The starting design was a 126-residue nanobody that sat against the β-strands of its target, a putative snRNP Sm-like protein. All structures and outcomes described here are computational predictions, with no experiment to confirm them.

Target sequence: MEQNARPLDTLNQARGKTVLVDLKNGTRFVGKLRAFDIHINTVLEDAEESKNGEVSRKLGTVFIRGDTITIISPA

Starting nanobody: QVQLVESGGGLVQAGGSLRLSCAVSGRTHILQFSGWFRQAPGKEREFVAGISRNGRRTYVADSAKGRFTISRDNAKNSVYLQMDSLKPEDTALYYCAAAYSVPRRGNLRAESFNYWGQGTQVTVSS

Residues are numbered sequentially along each chain, without an antibody numbering scheme. In the binder's CDR1, R27 rested on target P74, H29 hydrogen-bonded to target S73, and I30 lay against target L20 and A75. In CDR2, R57 formed a salt bridge with target E54. In CDR3, Y100 covered target L20 and V30, S101 hydrogen-bonded to target S50, V102 paired its backbone with target G53 and V55, and R104 reached target V55 and S56.

The first step was I30Q+Y100M. Both original residues leaned on target L20 and made backbone hydrogen bonds to target R28. When the pair was introduced, the predicted complex was far weaker, and the starting design was kept. No reliable binding pose emerged, so the new contacts were unknown. Putting a polar side chain on a hydrophobic patch while removing an aromatic ring may have undone the packing.

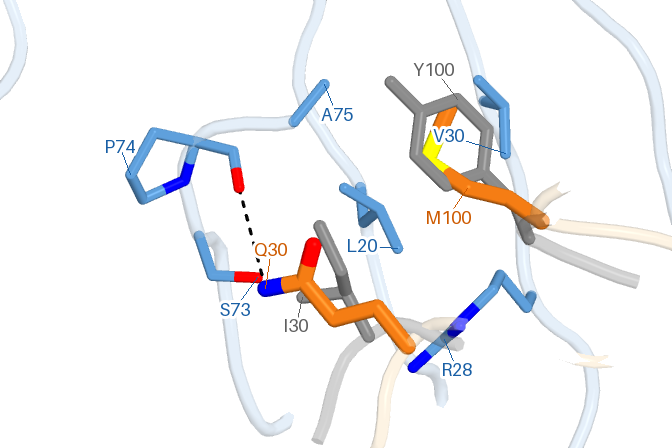
I30Q+Y100M near target L20, R28, V30 and A75, with old side chains in gray, new ones in orange and target residues in blue. These views use one predicted model apiece and draw its polar contacts as dashes; the description keeps to bonds found in a majority of the models.

The next step was F33L+Y100W. Binder F33 had no lasting contact with the target, while Y100 covered target L20 and V30. The substitutions enhanced predicted affinity, and this became the best design so far. L33 also stayed out of the interface, but W100 kept the tyrosine's contacts and added target T18 and A75, and binder Q32 settled against target G53. The larger indole ring probably helped by covering more of the patch, although an indirect contribution from L33 could not be excluded.

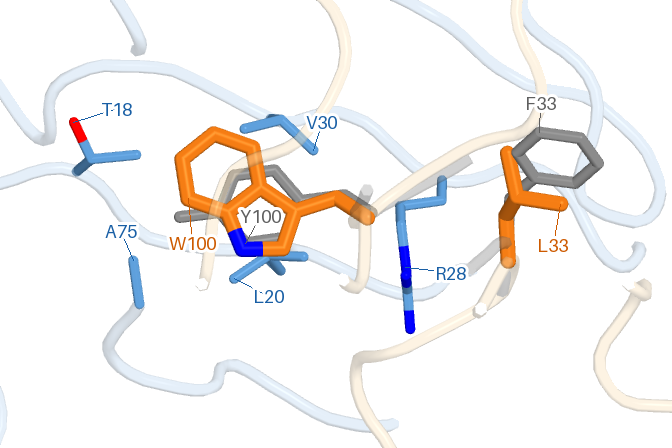
F33L+Y100W with target T18, L20, R28, V30 and A75.

On that new background, R27K+R104I replaced two arginines, one resting on target P74 and the other hydrogen-bonding to the backbone of target S56. Compared with the best design so far, the computed outcome was a large loss. K27 found a hydrogen bond to the backbone of target P74, and I104 lay against target V55. An isoleucine side chain cannot donate a hydrogen bond, so losing the link to S56 was one likely cost.

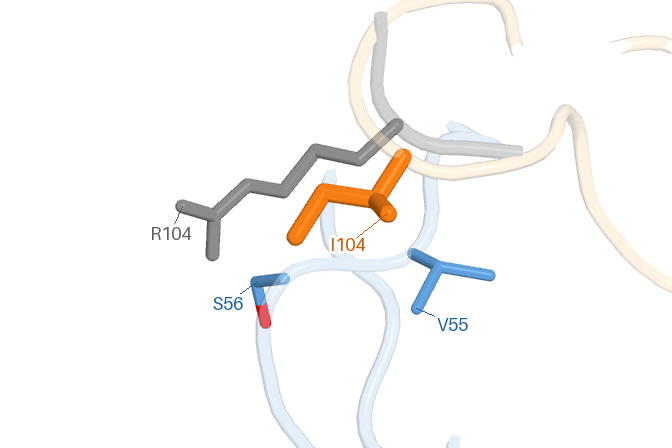
R104I beside target V55 and S56.

H29F+W100P changed the histidine bonded to target S73 and the tryptophan spanning the hydrophobic patch. With these replacements, the modelled complex was much weaker, and the binder could not be placed with confidence. Proline offers little surface, restricts the backbone and lacks an amide hydrogen, any of which could have disturbed this part of CDR3.

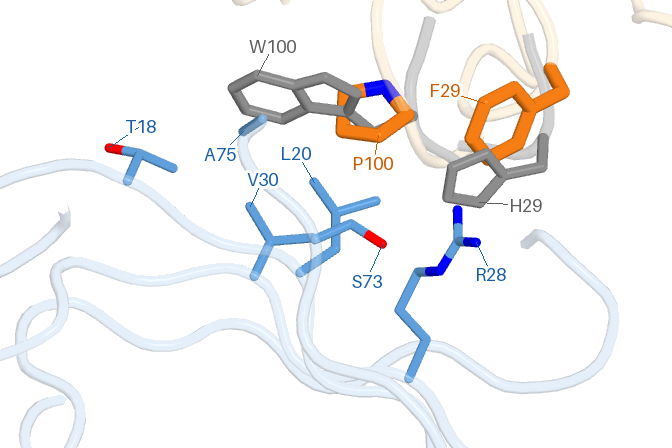
H29F+W100P with target T18, L20, R28, V30, S73 and A75.

Next came S101T+R104Y. In the best design so far, binder S101 only grazed target S50, G53 and V55, while R104 held the backbone of target S56. The pair sharply reduced predicted affinity. T101 sat more closely against target S50 and V55, but Y104 merely brushed V55. The added packing apparently did not make up for the missing hydrogen bond.

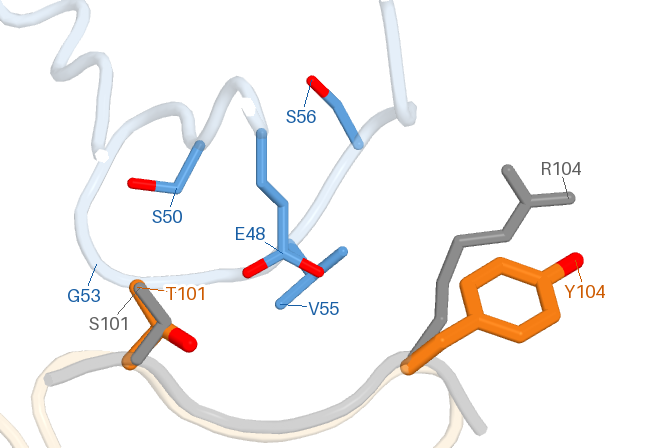
S101T+R104Y near target S50, G53, V55 and S56.

H29F+Q32D altered two CDR1 residues, which had touched target S73 and G53 respectively. The predicted result for binding was a loss. F29 leaned on S73 without a hydrogen bond, while D32 kept its contact with G53 and formed a salt bridge with target R28. Charged groups must shed water to pair, so the bridge may have been worth less than the histidine's lost bond.

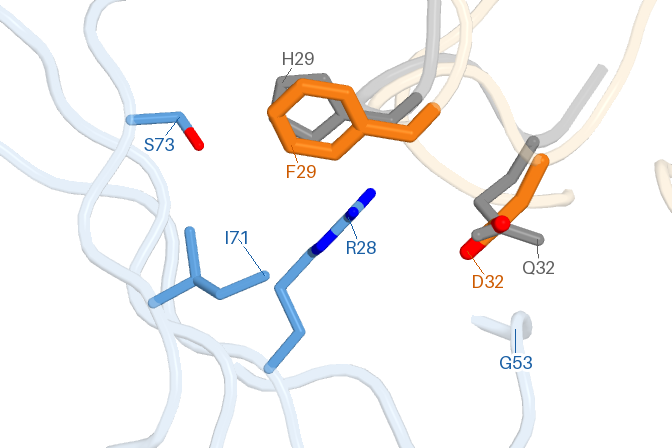
H29F+Q32D with target R28, G53, I71 and S73.

R104G+Y115F replaced the arginine bonded to target S56 and a tyrosine that only skimmed target A75. Once both were introduced, the computed complex was far weaker. F115 remained as peripheral as the tyrosine, G104 made no stable contact, and binder W100 lost touch with target T18. Glycine probably both removed an anchor and loosened the loop.

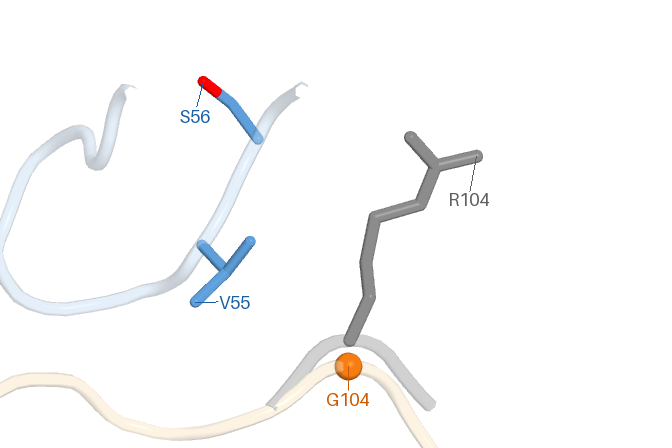
R104G beside target V55 and S56.

In S101I+R104E, the residues replaced were the serine lying lightly near target S50 and the arginine reaching target S56. The substitutions greatly reduced modelled affinity. There was no dependable pose to explain why, though glutamate cannot donate the hydrogen bond that arginine made, and a bulky, branched isoleucine may have fitted poorly.

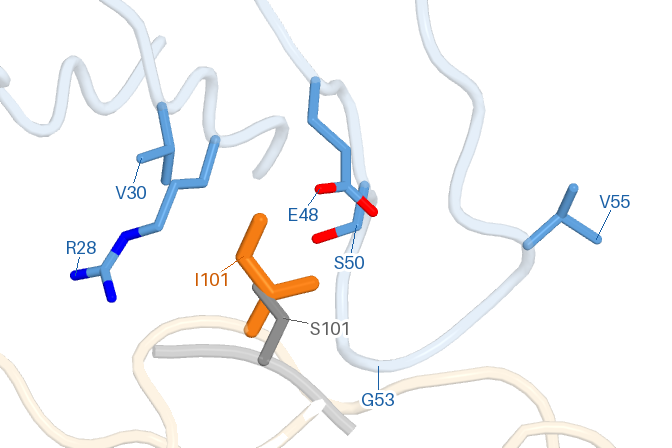
S101I among target R28, V30, E48, S50, G53 and V55.

V102E+R104G combined removal of that arginine side chain with a change to the valine that lay against target E54 and paired with the backbone of target G53 and V55. Against the best design so far, the prediction was a heavy loss. E102 preserved the backbone pairing but brought its negative charge close to E54, and G104 again held nothing. Repulsion probably added to the cost of the lost anchor.

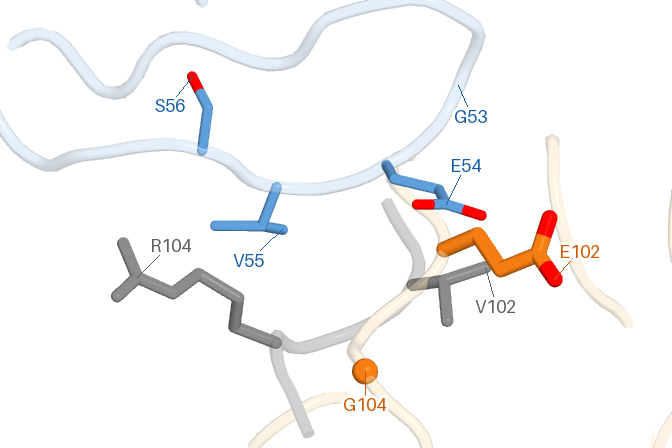
V102E+R104G along target G53, E54, V55 and S56.

R57K+W100L changed the salt-bridge partner of target E54 and the ring covering target T18, L20, V30 and A75. With the pair in place, the predicted complex was much weaker. K57 kept the bridge, but L100 reached only L20 and V30. Binder positions 30 and 100 both lost their backbone hydrogen bonds to target R28, and H29 lost its bond to target S73. This suggested that a large ring at position 100 also helped seat CDR1.

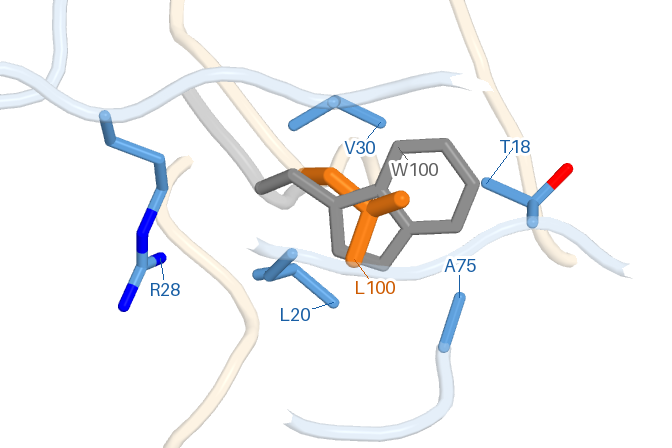
W100L with target T18, L20, R28, V30 and A75.

The following step, P103K+R104V, replaced a proline in faint contact with target V55 and the arginine bonded to target S56. It reduced computed affinity. K103 gained a salt bridge with target E48 and rested on V55, while V104 hardly reached the target. The new contacts seemingly failed to offset the loss of the S56 bond, the proline's rigidity, or both.

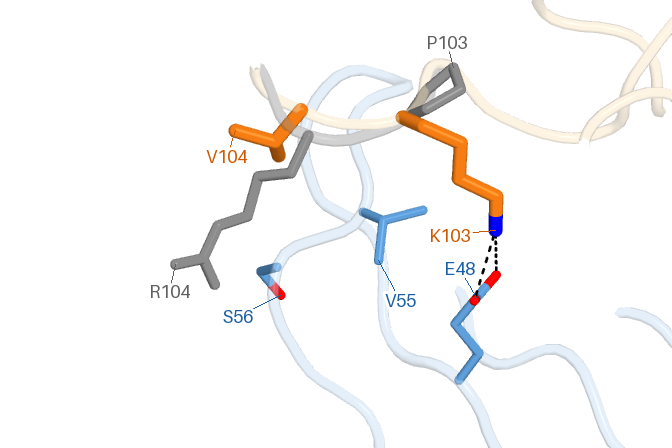
P103K+R104V near target E48, V55 and S56.

S101V+V102I enlarged the serine beside target S50 and the valine paired with target G53 and V55. The modelled outcome for binding was a loss. V101 nestled against target S50 and V55, and I102 kept the backbone pairing while touching target G53 and E54. These contacts offered no clear explanation for the decline.

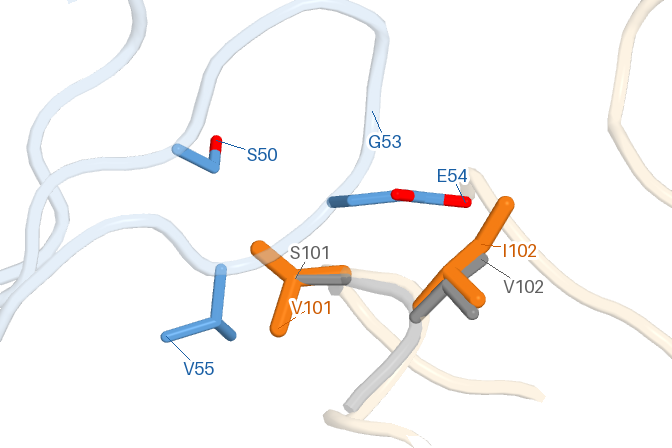
S101V+V102I with target S50, G53, E54 and V55.

R57T+W100V returned to the arginine paired with target E54 and the tryptophan on the hydrophobic patch. When these replacements were made, the predicted complex was far weaker and had no trustworthy pose. Threonine cannot form a salt bridge and valine covers much less than tryptophan, so two supports were probably removed at once.

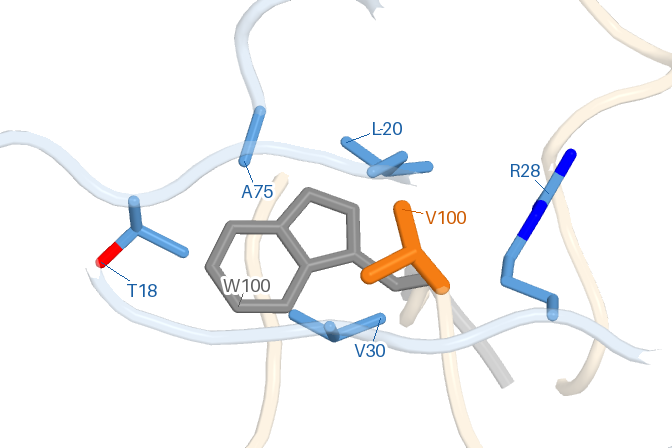
W100V with target T18, L20, R28, V30 and A75.

S101D+R104K replaced the serine that grazed target S50, G53 and V55 and the arginine bonded to the backbone of target S56. The substitutions enhanced predicted affinity and were carried forward with F33L+Y100W as the best design so far. D101 formed a salt bridge with target R28 and both touched and hydrogen-bonded to target S50, while K104 preserved the bond to S56. The new contacts pointed to aspartate as the likelier source of the gain, though neither replacement was tested alone.

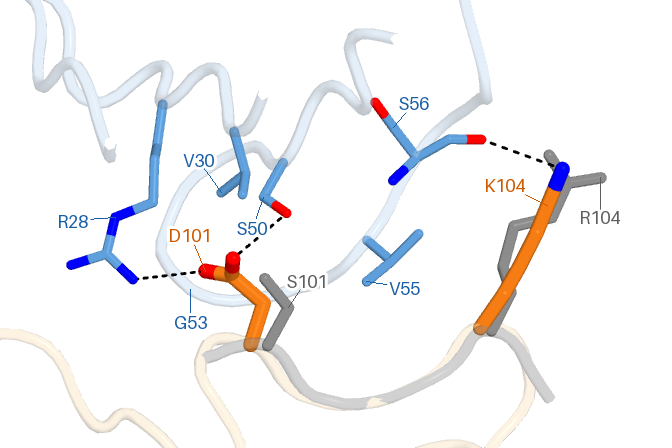
S101D+R104K with target R28, S50, V55 and S56.

From there, Q32E+K104N changed the glutamine resting on target G53 and the lysine now holding target S56. Relative to the best design so far, the computed outcome was a loss. E32 stayed on G53 without gaining a charged partner, and N104 only brushed target V55 and S56. Asparagine can donate a hydrogen bond, but it was probably too short to make this one.

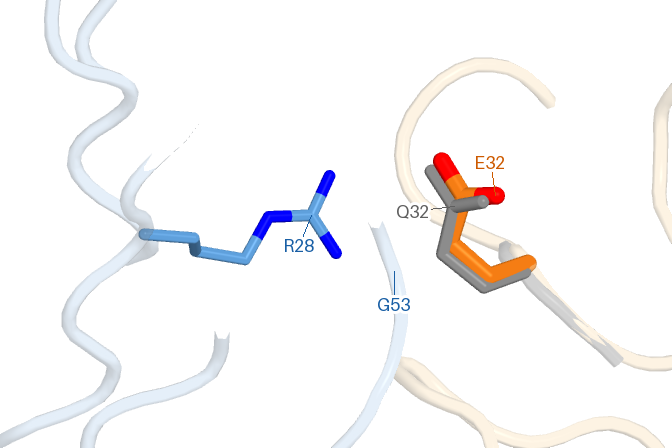
Q32E near target R28 and G53.

I30T+D101T replaced the isoleucine lying on target L20 and A75 and the aspartate linked to target R28 and S50. With the two threonines introduced, the modelled complex was much weaker. T30 kept L20 and its backbone hydrogen bond but lost A75, T101 merely rested on S50, and binder V102 slipped off target E54. Reduced hydrophobic coverage and the loss of the aspartate's polar bonds probably both mattered.

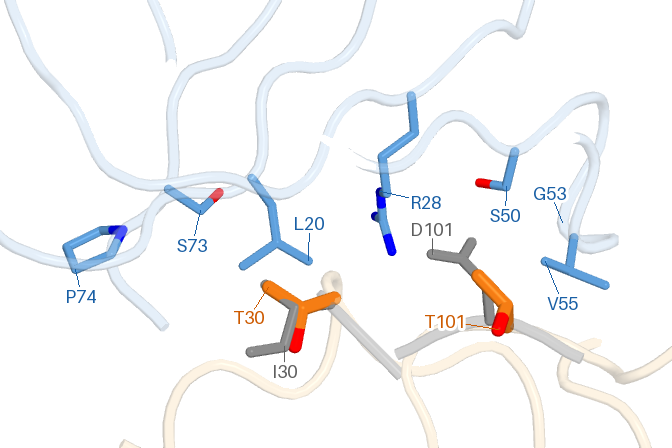
I30T+D101T with target L20, R28, S50 and V55.

R27K+D101E preserved the charges of the arginine on target P74 and the aspartate paired with target R28. The pair strongly reduced predicted affinity. K27 again bonded to the backbone of P74. E101 kept a hydrogen bond to target S50 but lost the salt bridge and approached the like charge of target E48, while binder K104 let go of target S56. One extra methylene group seemed enough to misplace the carboxylate, although K27 may have shared the blame.

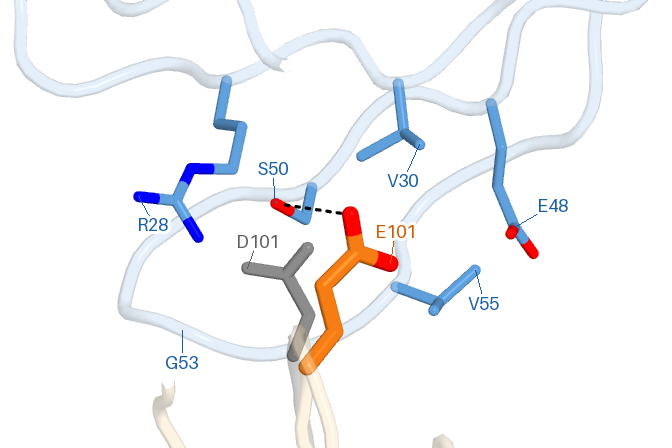
D101E among target R28, E48, S50 and V55.

H29F+D101L put hydrophobic side chains in place of the histidine bonded to target S73 and the aspartate bonded to target R28 and S50. The predicted outcome for binding was a large loss. L101 touched target R28, V30, E48, S50 and V55, but F29 made only glancing contact. Binder I30 also lost target A75, and K104 lost its bond to target S56. Broad contact with a partly charged surface appeared to be a poor substitute for specific polar bonds.

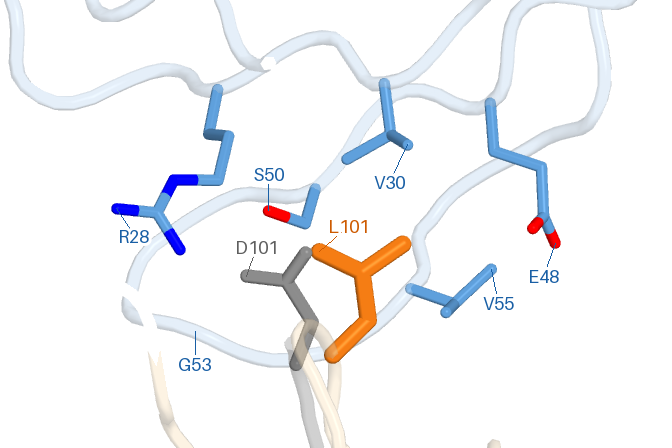
D101L among target R28, V30, E48, S50 and V55.

The best design overall carried F33L+Y100W+S101D+R104K. It was predicted to bind far better than the starting nanobody, with moderate confidence in the modelled interface.

Final nanobody: QVQLVESGGGLVQAGGSLRLSCAVSGRTHILQLSGWFRQAPGKEREFVAGISRNGRRTYVADSAKGRFTISRDNAKNSVYLQMDSLKPEDTALYYCAAAWDVPKRGNLRAESFNYWGQGTQVTVSS

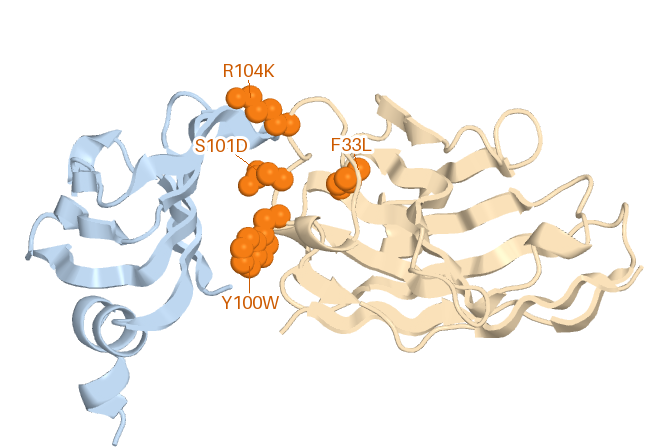
The whole final complex, with the target in pale blue, the binder in pale orange and the side chains that differ from the start as orange spheres.

Against this target, the predictions favored an interface centered on the binder's CDR3, though the paired replacements make each single-position preference an inference. Position 100 did best with a large aromatic side chain, tryptophan, spread over target T18, L20, V30 and A75. Position 101 favored a short acid, aspartate, that could meet both target R28 and S50. Valine at 102 suited the backbone pairing with target G53 and V55, and position 104 called for a long, positively charged hydrogen-bond donor, lysine or arginine, to reach the backbone of target S56. Around this core, the favored design kept binder R27 on target P74, H29 bonded to target S73, hydrophobic I30 on target L20 and A75, Q32 on target G53, and R57 paired with target E54.

The predictions argued against nonaromatic residues at binder position 100, hydrophobic or branched residues or the longer glutamate at 101, an acid at 102, and uncharged or acidic residues at 104. Designs with phenylalanine at 29 or a polar residue at 30 also fared worse. New contacts were favored when they added to the existing hydrogen bonds and hydrophobic packing, and disfavored when they came at their expense.